The target was an EthD family reductase from Rhodococcus, possibly represented by a single domain.

Target sequence: MHTLMVLYGQPTDPDQFREYYQNTHLSIAHKLPGVRASRHSVNLAAAEGESPFIAVFEADFDSAEAMAEALSSPEGAEAVADLPNFATGGVQIVHFAAVVS

Starting antibody Fv (H: marks the heavy chain, L: the light chain and no prefix the target, each numbered sequentially): VH: DVQLQESGPSLVKPSQTLSLTCSVTGDFITYFHRSWIRKFPGNRLEYMGYVGLFDIKYYNPSLKSRISITRDTSKNQYYLDLNSVTTEDTATYYCANLISFYWGQGTLVTVSA VL: DIVLTQSPATLSVTPGNSVSLSCRASQSVDHYLHWYQQKSHESPRLLIKYASERASGIPSRFRGRGRGTRFRLSINSVETEDFGMYFCQQSNSAVYTFGGGTKLEIK

Folding the sequences together gives this model.
Amino acid sequence: MHTLMVLYGQPTDPDQFREYYQNTHLSIAHKLPGVRASRHSVNLAAAEGESPFIAVFEADFDSAEAMAEALSSPEGAEAVADLPNFATGGVQIVHFAAVVS
Amino acid sequence: DVQLQESGPSLVKPSQTLSLTCSVTGDFITYFHRSWIRKFPGNRLEYMGYVGLFDIKYYNPSLKSRISITRDTSKNQYYLDLNSVTTEDTATYYCANLISFYWGQGTLVTVSA
Amino acid sequence: DIVLTQSPATLSVTPGNSVSLSCRASQSVDHYLHWYQQKSHESPRLLIKYASERASGIPSRFRGRGRGTRFRLSINSVETEDFGMYFCQQSNSAVYTFGGGTKLEIK
Repeated sequence: MHTLMVLYGQPTDPDQFREYYQNTHLSIAHKLPGVRASRHSVNLAAAEGESPFIAVFEADFDSAEAMAEALSSPEGAEAVADLPNFATGGVQIVHFAAVVS
Repeated sequence: DVQLQESGPSLVKPSQTLSLTCSVTGDFITYFHRSWIRKFPGNRLEYMGYVGLFDIKYYNPSLKSRISITRDTSKNQYYLDLNSVTTEDTATYYCANLISFYWGQGTLVTVSA
Repeated sequence: DIVLTQSPATLSVTPGNSVSLSCRASQSVDHYLHWYQQKSHESPRLLIKYASERASGIPSRFRGRGRGTRFRLSINSVETEDFGMYFCQQSNSAVYTFGGGTKLEIK
């Protein structure tokens, strides 16, 4: 299993971020092909103080190759192209092989 | 204010490698597919391939044994290498972001002895 | 690869008249079809994205329509600055492809 993770930095208008993300961006992101499971939150807590991130999105794929195919798809391109419409605090995007221990 | 600019030699000899650089300002190359396209003398456009997020790459199958597209995110540049060129590779080469629809100015590369 | 066939190859028109350019795909590209104008010695200029959305700054006389395999670009009341090459391009597959182009020229 291979997971794509997107972390969203704190935006200039958190209420606008949450509204746009939930009403618009999620429907675009859910069209990503090959996703076995996904999850998100728009409310992150830190161990101390304010979270440096407002939101997280994770999507699971069968393999890194399946993730690469999803990111190469027109749906993947649309998801990336939508980020400037709401992610004023920037994004950090990582992926990893999930290891169960 | 996004700008893409191609650079490299305008004349390459047959059998050599054509190497071009795309320099990008006003945008980070990390997140988008970064493409190369060429226009032949007869006004035919050919999509050559891209490099994108996580260094995911795709090459046009007609070029796959000869083409390499790479990037350096620290310099905000990406590159085209086309091996074993012939006179049929004479074209205007463009770098582009076909997701946000930005194109460079284009650079004419002539392959001749 | 998805082949895009543009017709006609050349279209002669008197300024003020309207024209329609055709692009046919060898298999469905859904709405992932874009139209460009290219004048001599210039880079392609995006006119229409996603079959029907005008790009920023494009006059309303340009209109795109279609879905699947058949697409049209309409130009109402052609102006002298509209003459040049027009290309369609699909982004439905990882192998983006371009049509062969239509040359719009003065009659």

All structures and binding outcomes were computed, and none has been checked by experiment.

The first mutant, H:Y31M in CDR-H1, was predicted to bind about as well as the starting design, which remained the incumbent. The tyrosine had packed against the strand residues V91 and I93 and formed a hydrogen bond to the V91 backbone. Methionine kept the packing without that bond. Elsewhere, L71 lost its backbone hydrogen bond with H:H33 and its contact with H:I56. A flexible nonpolar side chain was apparently an adequate substitute on this hydrophobic patch.

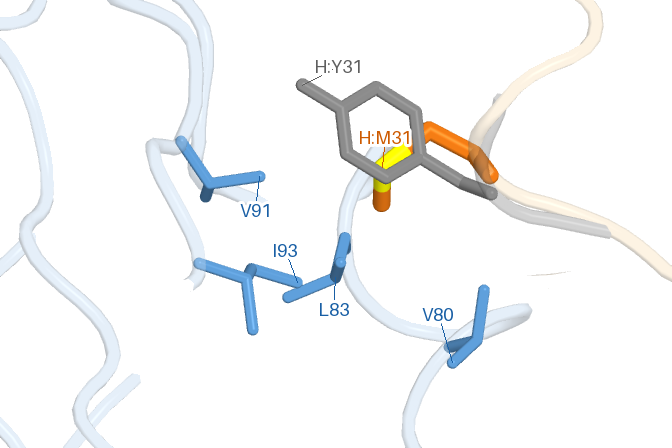
H:Y31M near V80, L83, V91 and I93, with the old side chain in gray, the new one in orange and target residues in blue. Only one of the repeated predictions is pictured each time, with dashes for its possible hydrogen bonds; some don't hold up in repeat predictions, and the text doesn't count them.

Combining H:Y31G with L:Y32F in CDR-L1 gave a much poorer predicted binder, and the pair was dropped. The mutant could not be placed on the target with confidence. Glycine removed the side chain that had covered V91 and I93. On the light chain, tyrosine had rested on the helical residues P74 and E78 and hydrogen-bonded to E78, which phenylalanine, lacking the hydroxyl, cannot do. Either change, or both, could have been responsible.

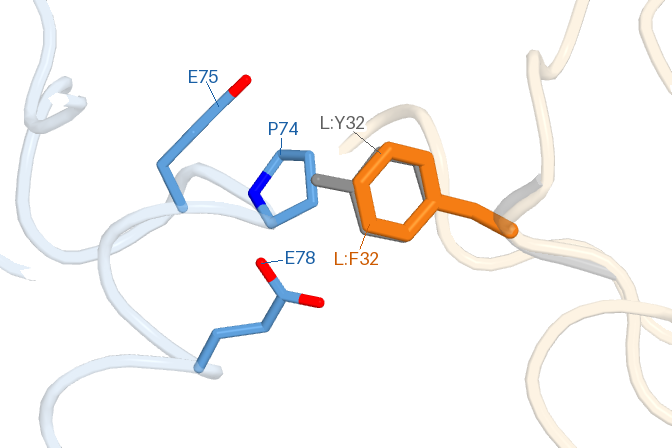
L:Y32F near P74, E75 and E78, with the mutant laid onto the earlier design's pose.

With H:H33L in CDR-H1, predicted binding was far weaker, so the starting design was retained. Histidine had packed against S72 and hydrogen-bonded to the backbone of L71, whereas the leucine mutant yielded no reliable complex. Leucine has neither a polar group nor a flat ring. Since H:Y31M had lost the same hydrogen bond without penalty, the shape and overall polarity of histidine probably mattered beyond that bond.

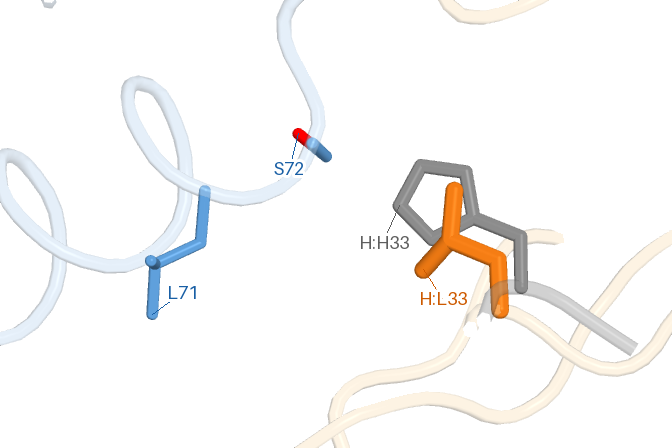
H:H33L beside L71 and S72.

The mutant carrying H:Y50T in CDR-H2 and H:I99E in CDR-H3 was a poorer predicted binder and was set aside. The short threonine did not maintain the tyrosine's hydrogen bond to S72. Glutamate still packed on A77, as isoleucine had, but brought a negative charge to a nonpolar contact on an already acidic helix. H:Y58 gained packing on S72, while H:H33 lost its bond to L71 and H:I56 its packing there. Both substitutions were plausible liabilities.

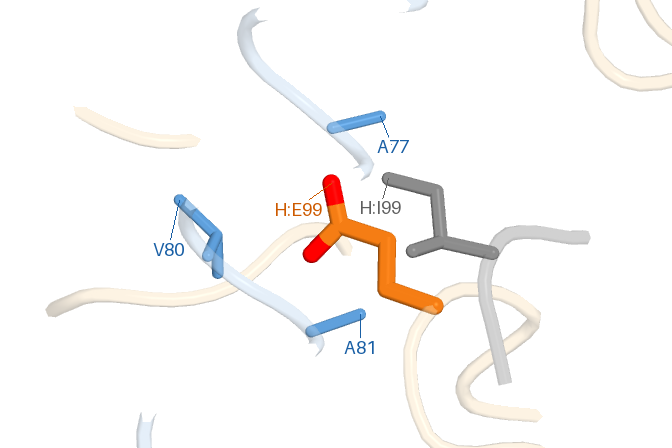
H:I99E near A77, V80 and A81.

H:Y58R in CDR-H2 was predicted to bind more tightly and became the incumbent. The tyrosine had made no consistent contact with the target. Arginine formed a salt bridge with E69 and a hydrogen bond to S72, both on the helical surface. Its long side chain and positive guanidinium group can serve a carboxylate and a hydroxyl at once, which probably explained the gain from this single substitution.

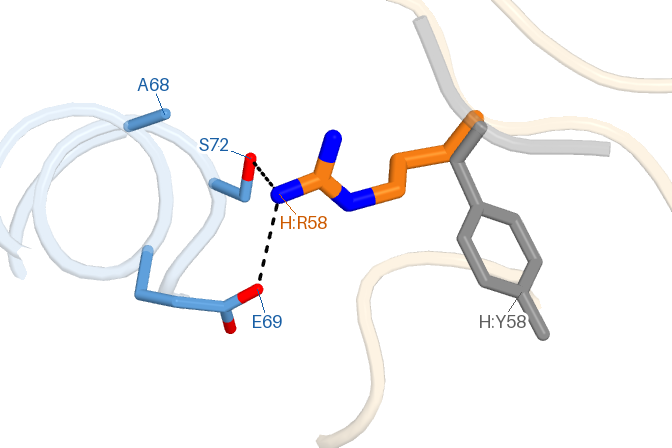
H:Y58R near A68, E69 and S72.

Adding H:F32Y in CDR-H1 together with H:R58K left predicted binding essentially unchanged, and neither was adopted. The ring at H:32 shifted its packing from A81 to V80. Lysine kept the positive charge but only grazed E69 and S72, without the arginine's salt bridge or hydrogen bond. The contacts did not explain why this cost so little, although a nearby charge may have sufficed or the tyrosine may have compensated.

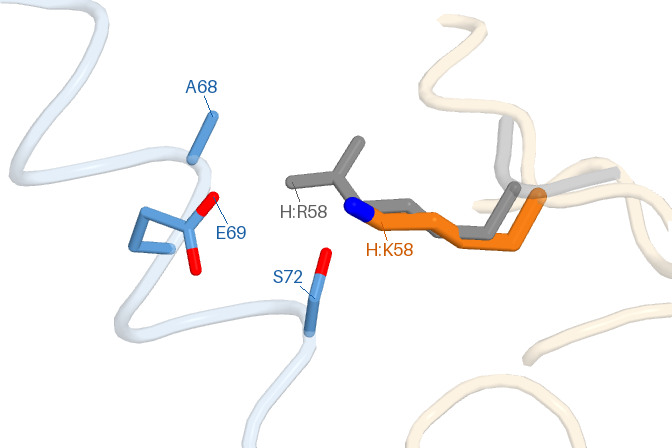
H:R58K near A68, E69 and S72.

L:S91N in CDR-L3 produced neither a better nor a poorer predicted binder, and the incumbent stood. Serine and asparagine alike made only marginal contact with P74, consistent with a peripheral position where one small polar residue could replace another.

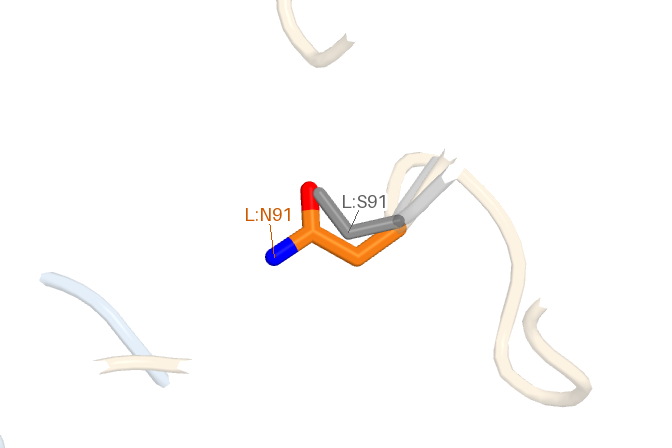
L:S91N, with no target residue close enough to be drawn.

The pairing of H:G52Q in CDR-H2 with L:Y32W was a better predicted binder, and both substitutions were carried forward. Glycine had offered no steady contact, but glutamine packed on L71 and hydrogen-bonded to both its backbone and S72. At L:32, tyrosine had packed only on P74 in the incumbent, whereas the larger tryptophan also covered E75 and E78. CDR-H1 rearranged as well: H:Y31 left V91 and I93, H:F28 met G90, and H:I29 met L83 and P84. The added hydrogen bonds and the broader aromatic surface could each have contributed.

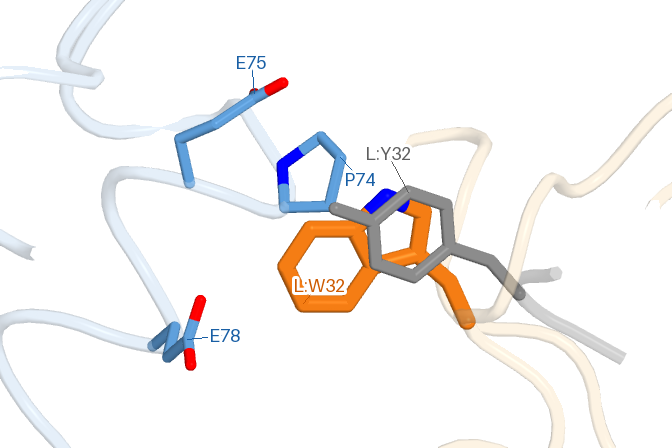
L:Y32W against P74, E75 and E78.

The mutant with H:Q52N and the reversion L:W32Y was predicted to bind much more weakly and was discarded. Asparagine, one methylene shorter than glutamine, kept the hydrogen bond to S72 but lost both the bond and the packing with L71. Tyrosine retained P74 and hydrogen-bonded to E78, but no longer packed on E75 or E78. New contacts to E78 from L:H31 and L:Y50 came with the loss of those from H:F32 to V91, H:Y50 to S72 and H:F54 to L4. Because earlier incumbents had carried L:Y32, a poorly fitting asparagine was a reasonable suspect, though it was not tested alone.

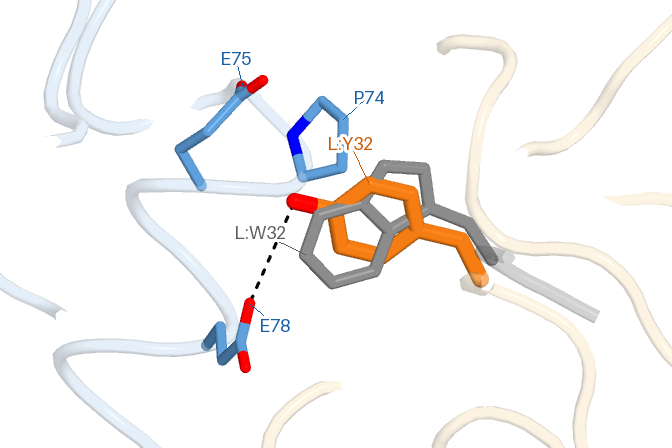
L:W32Y near P74, E75 and E78.

Predicted binding stayed about level with L:Y50G in CDR-L2 and L:N92F in CDR-L3, so the incumbent was kept. Glycine gave up the tyrosine's faint contact with E78 and A81, and phenylalanine merely brushed P74, as asparagine had. On the heavy chain, H:I29 lost L83 and H:F32 lost V91 and I93. Both substituted positions seemed too peripheral for side-chain size to matter much.

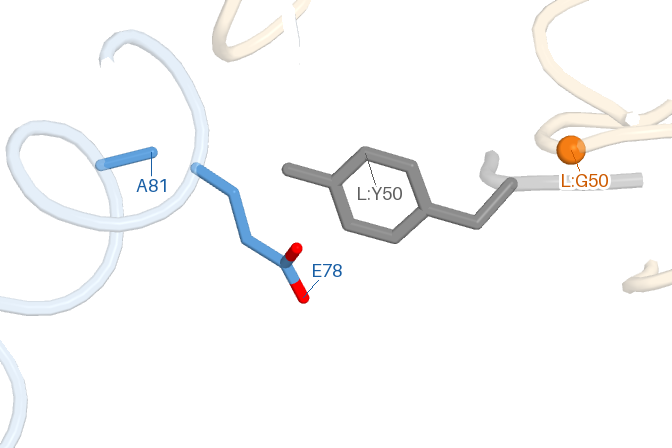
L:Y50G near E78 and A81.

H:Q52D alone made a far poorer predicted binder and was not retained. Glutamine's interactions with L71 and S72 gave way to a complex with no dependable pose. Aspartate is shorter, cannot donate a hydrogen bond to a backbone carbonyl when ionized, and would bring negative charge toward an acidic surface. Glycine had been tolerated here, so an ill-matched polar group appeared to be more harmful than an empty space.

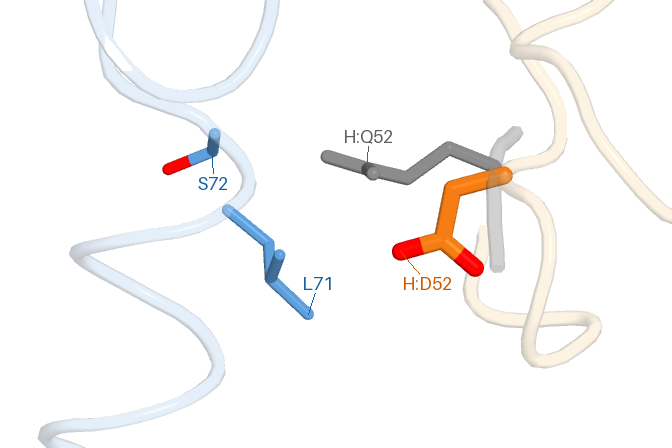
H:Q52D beside L71 and S72.

Weaker binding was predicted for H:I56V in CDR-H2 combined with L:Y96W in CDR-L3, and the incumbent again stood. Isoleucine had packed on A68 and L71, while the smaller valine only skimmed A68 and S72. Tryptophan lost the tyrosine's slight contact with A77. L:Y50 gained packing on E78, but H:Y50 lost its bond to S72 and H:I29 its contact with L83. Looser packing against the helix was a likely cause, although the bulkier tryptophan may also have disturbed the neighboring loops.

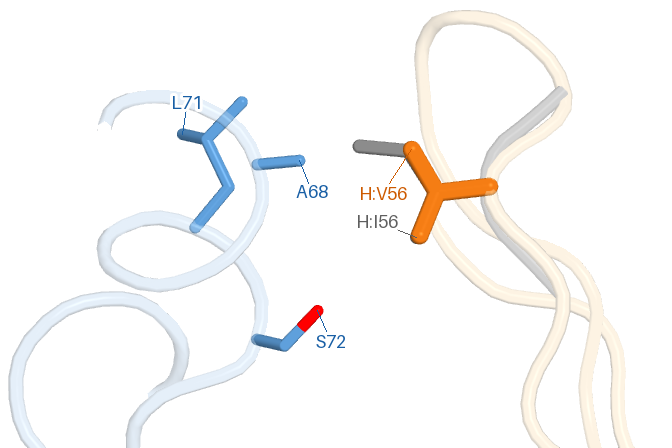
H:I56V near A68, L71 and S72.

The CDR-H1 mutant H:I29L was a comparable predicted binder and did not displace the incumbent. Isoleucine had packed on L83 and P84, and leucine made no lasting contact. These interactions at the edge of the site therefore appeared dispensable.

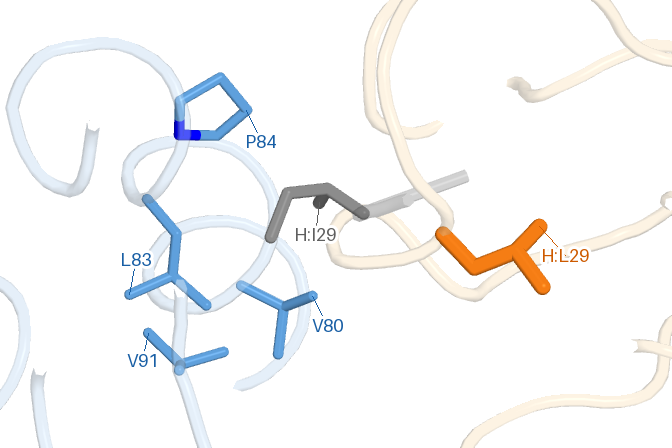
H:I29L near V80, L83, P84 and V91.

H:F32Q together with L:H31R in CDR-L1 was predicted to bind more tightly, and this mutant became the incumbent. At L:31, histidine had made no stable contact, whereas arginine formed a salt bridge with E78. At H:32, phenylalanine had packed on V80, L83, V91 and I93, while glutamine touched only A81. H:Y31 returned to V91 and I93 and regained its backbone hydrogen bond, as H:F28 and H:I29 released G90, L83 and P84. The two CDR-H1 aromatic rings may have competed for the same patch. The gain could have come from relieving that competition, from the salt bridge, or from both.

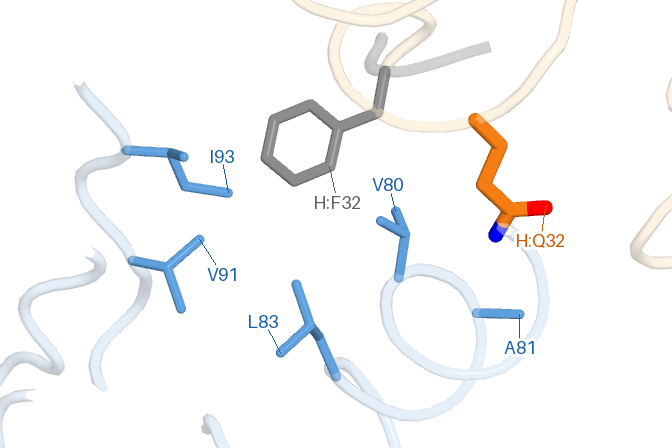
H:F32Q near V80, A81, L83, V91 and I93.

The combination of H:Y31R and H:R58V was a much poorer predicted binder and was rejected. Arginine at H:31 failed to engage the nonpolar V91 and I93, and valine at H:58 lost the salt bridge to E69 and barely reached S72. H:H33 also lost its contacts with L71 and S72, and H:Q32 left A81. Packing appeared between H:I29 and L83, H:I99 and V80, and L:W32 and E78. The pair had put a charge where the target was hydrophobic and a hydrophobic group where it was charged, which probably accounted for the decline.

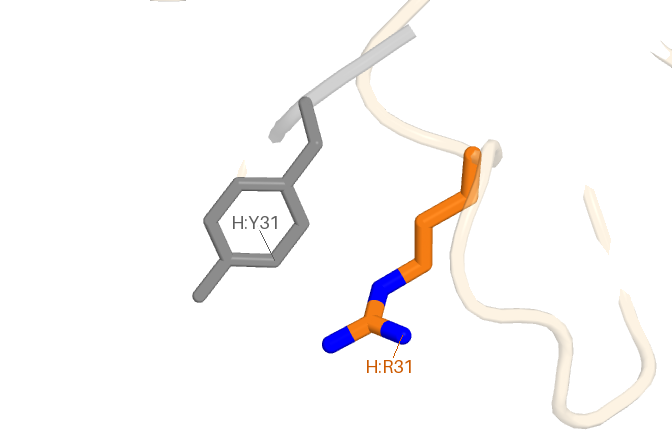
H:Y31R, with the old binder laid onto the new pose and no target residue close enough to be drawn.

Introducing H:Y50Q and H:F54M, both in CDR-H2, gave a mutant predicted to bind more weakly, leaving the incumbent in place. Glutamine, like threonine earlier, did not preserve the hydrogen bond to S72. Phenylalanine had bridged the helical M67 and L71 and the strand residues L4, I93, V94 and H95, but methionine kept only M67, L71 and H95. The backbone hydrogen bonds of H:Y31 and H:H33 and the contact of H:Q32 with A81 also disappeared, while H:L53 gained packing on L71, H:I99 on V80 and L:W32 on E78. Incomplete filling of the space between helix and strands was a plausible cause, but could not be separated from the loss of H:Y50.

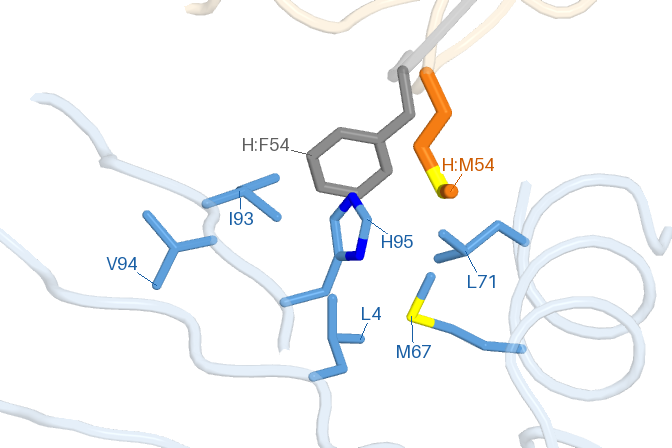
H:F54M among L4, M67, L71, I93, V94 and H95.

The best design overall carried H:F32Q, H:G52Q, H:Y58R, L:H31R and L:Y32W. It was a far better predicted binder than the starting Fv, and its interface was modelled with confidence.

Final sequence: VH: DVQLQESGPSLVKPSQTLSLTCSVTGDFITYQHRSWIRKFPGNRLEYMGYVQLFDIKRYNPSLKSRISITRDTSKNQYYLDLNSVTTEDTATYYCANLISFYWGQGTLVTVSA VL: DIVLTQSPATLSVTPGNSVSLSCRASQSVDRWLHWYQQKSHESPRLLIKYASERASGIPSRFRGRGRGTRFRLSINSVETEDFGMYFCQQSNSAVYTFGGGTKLEIK

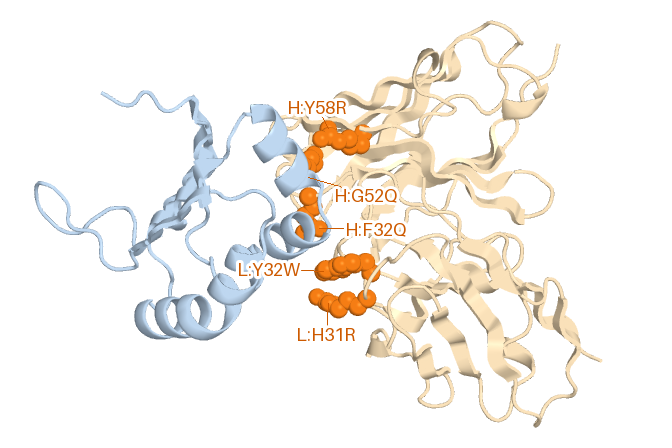
The whole final complex, with the target in pale blue, the binder in pale orange and the side chains that differ from the start as orange spheres.

The predictions favored a binder that covered the hydrophobic surface between the target's helical and strand residues. H:F54 supplied an aromatic ring spanning M67, L71 and the strands, supported by aliphatic side chains from H:L53 on I93, H:I56 on A68 and L71, and H:I99 on A77. V91 and I93 suited tyrosine or methionine at H:31, and P74 an aromatic residue at L:32, tryptophan in the best design. The L71 backbone and S72 called for well-placed hydrogen-bonding groups from H:H33, H:Y50 and H:Q52. The acidic E69 and E78 were matched by arginines at H:58 and L:31, with lysine at H:58 apparently tolerated. H:29, L:50, L:91 and L:92 mattered little for the residues tried.

The clearest changes to avoid were leucine at H:33 and aspartate at H:52, each of which sharply weakened predicted binding by itself. Evidence from paired substitutions also argued, less firmly, against glycine or arginine at H:31, asparagine at H:52, glutamate at H:99, valine at H:58, phenylalanine at L:32, and smaller side chains at H:50, H:54 and H:56.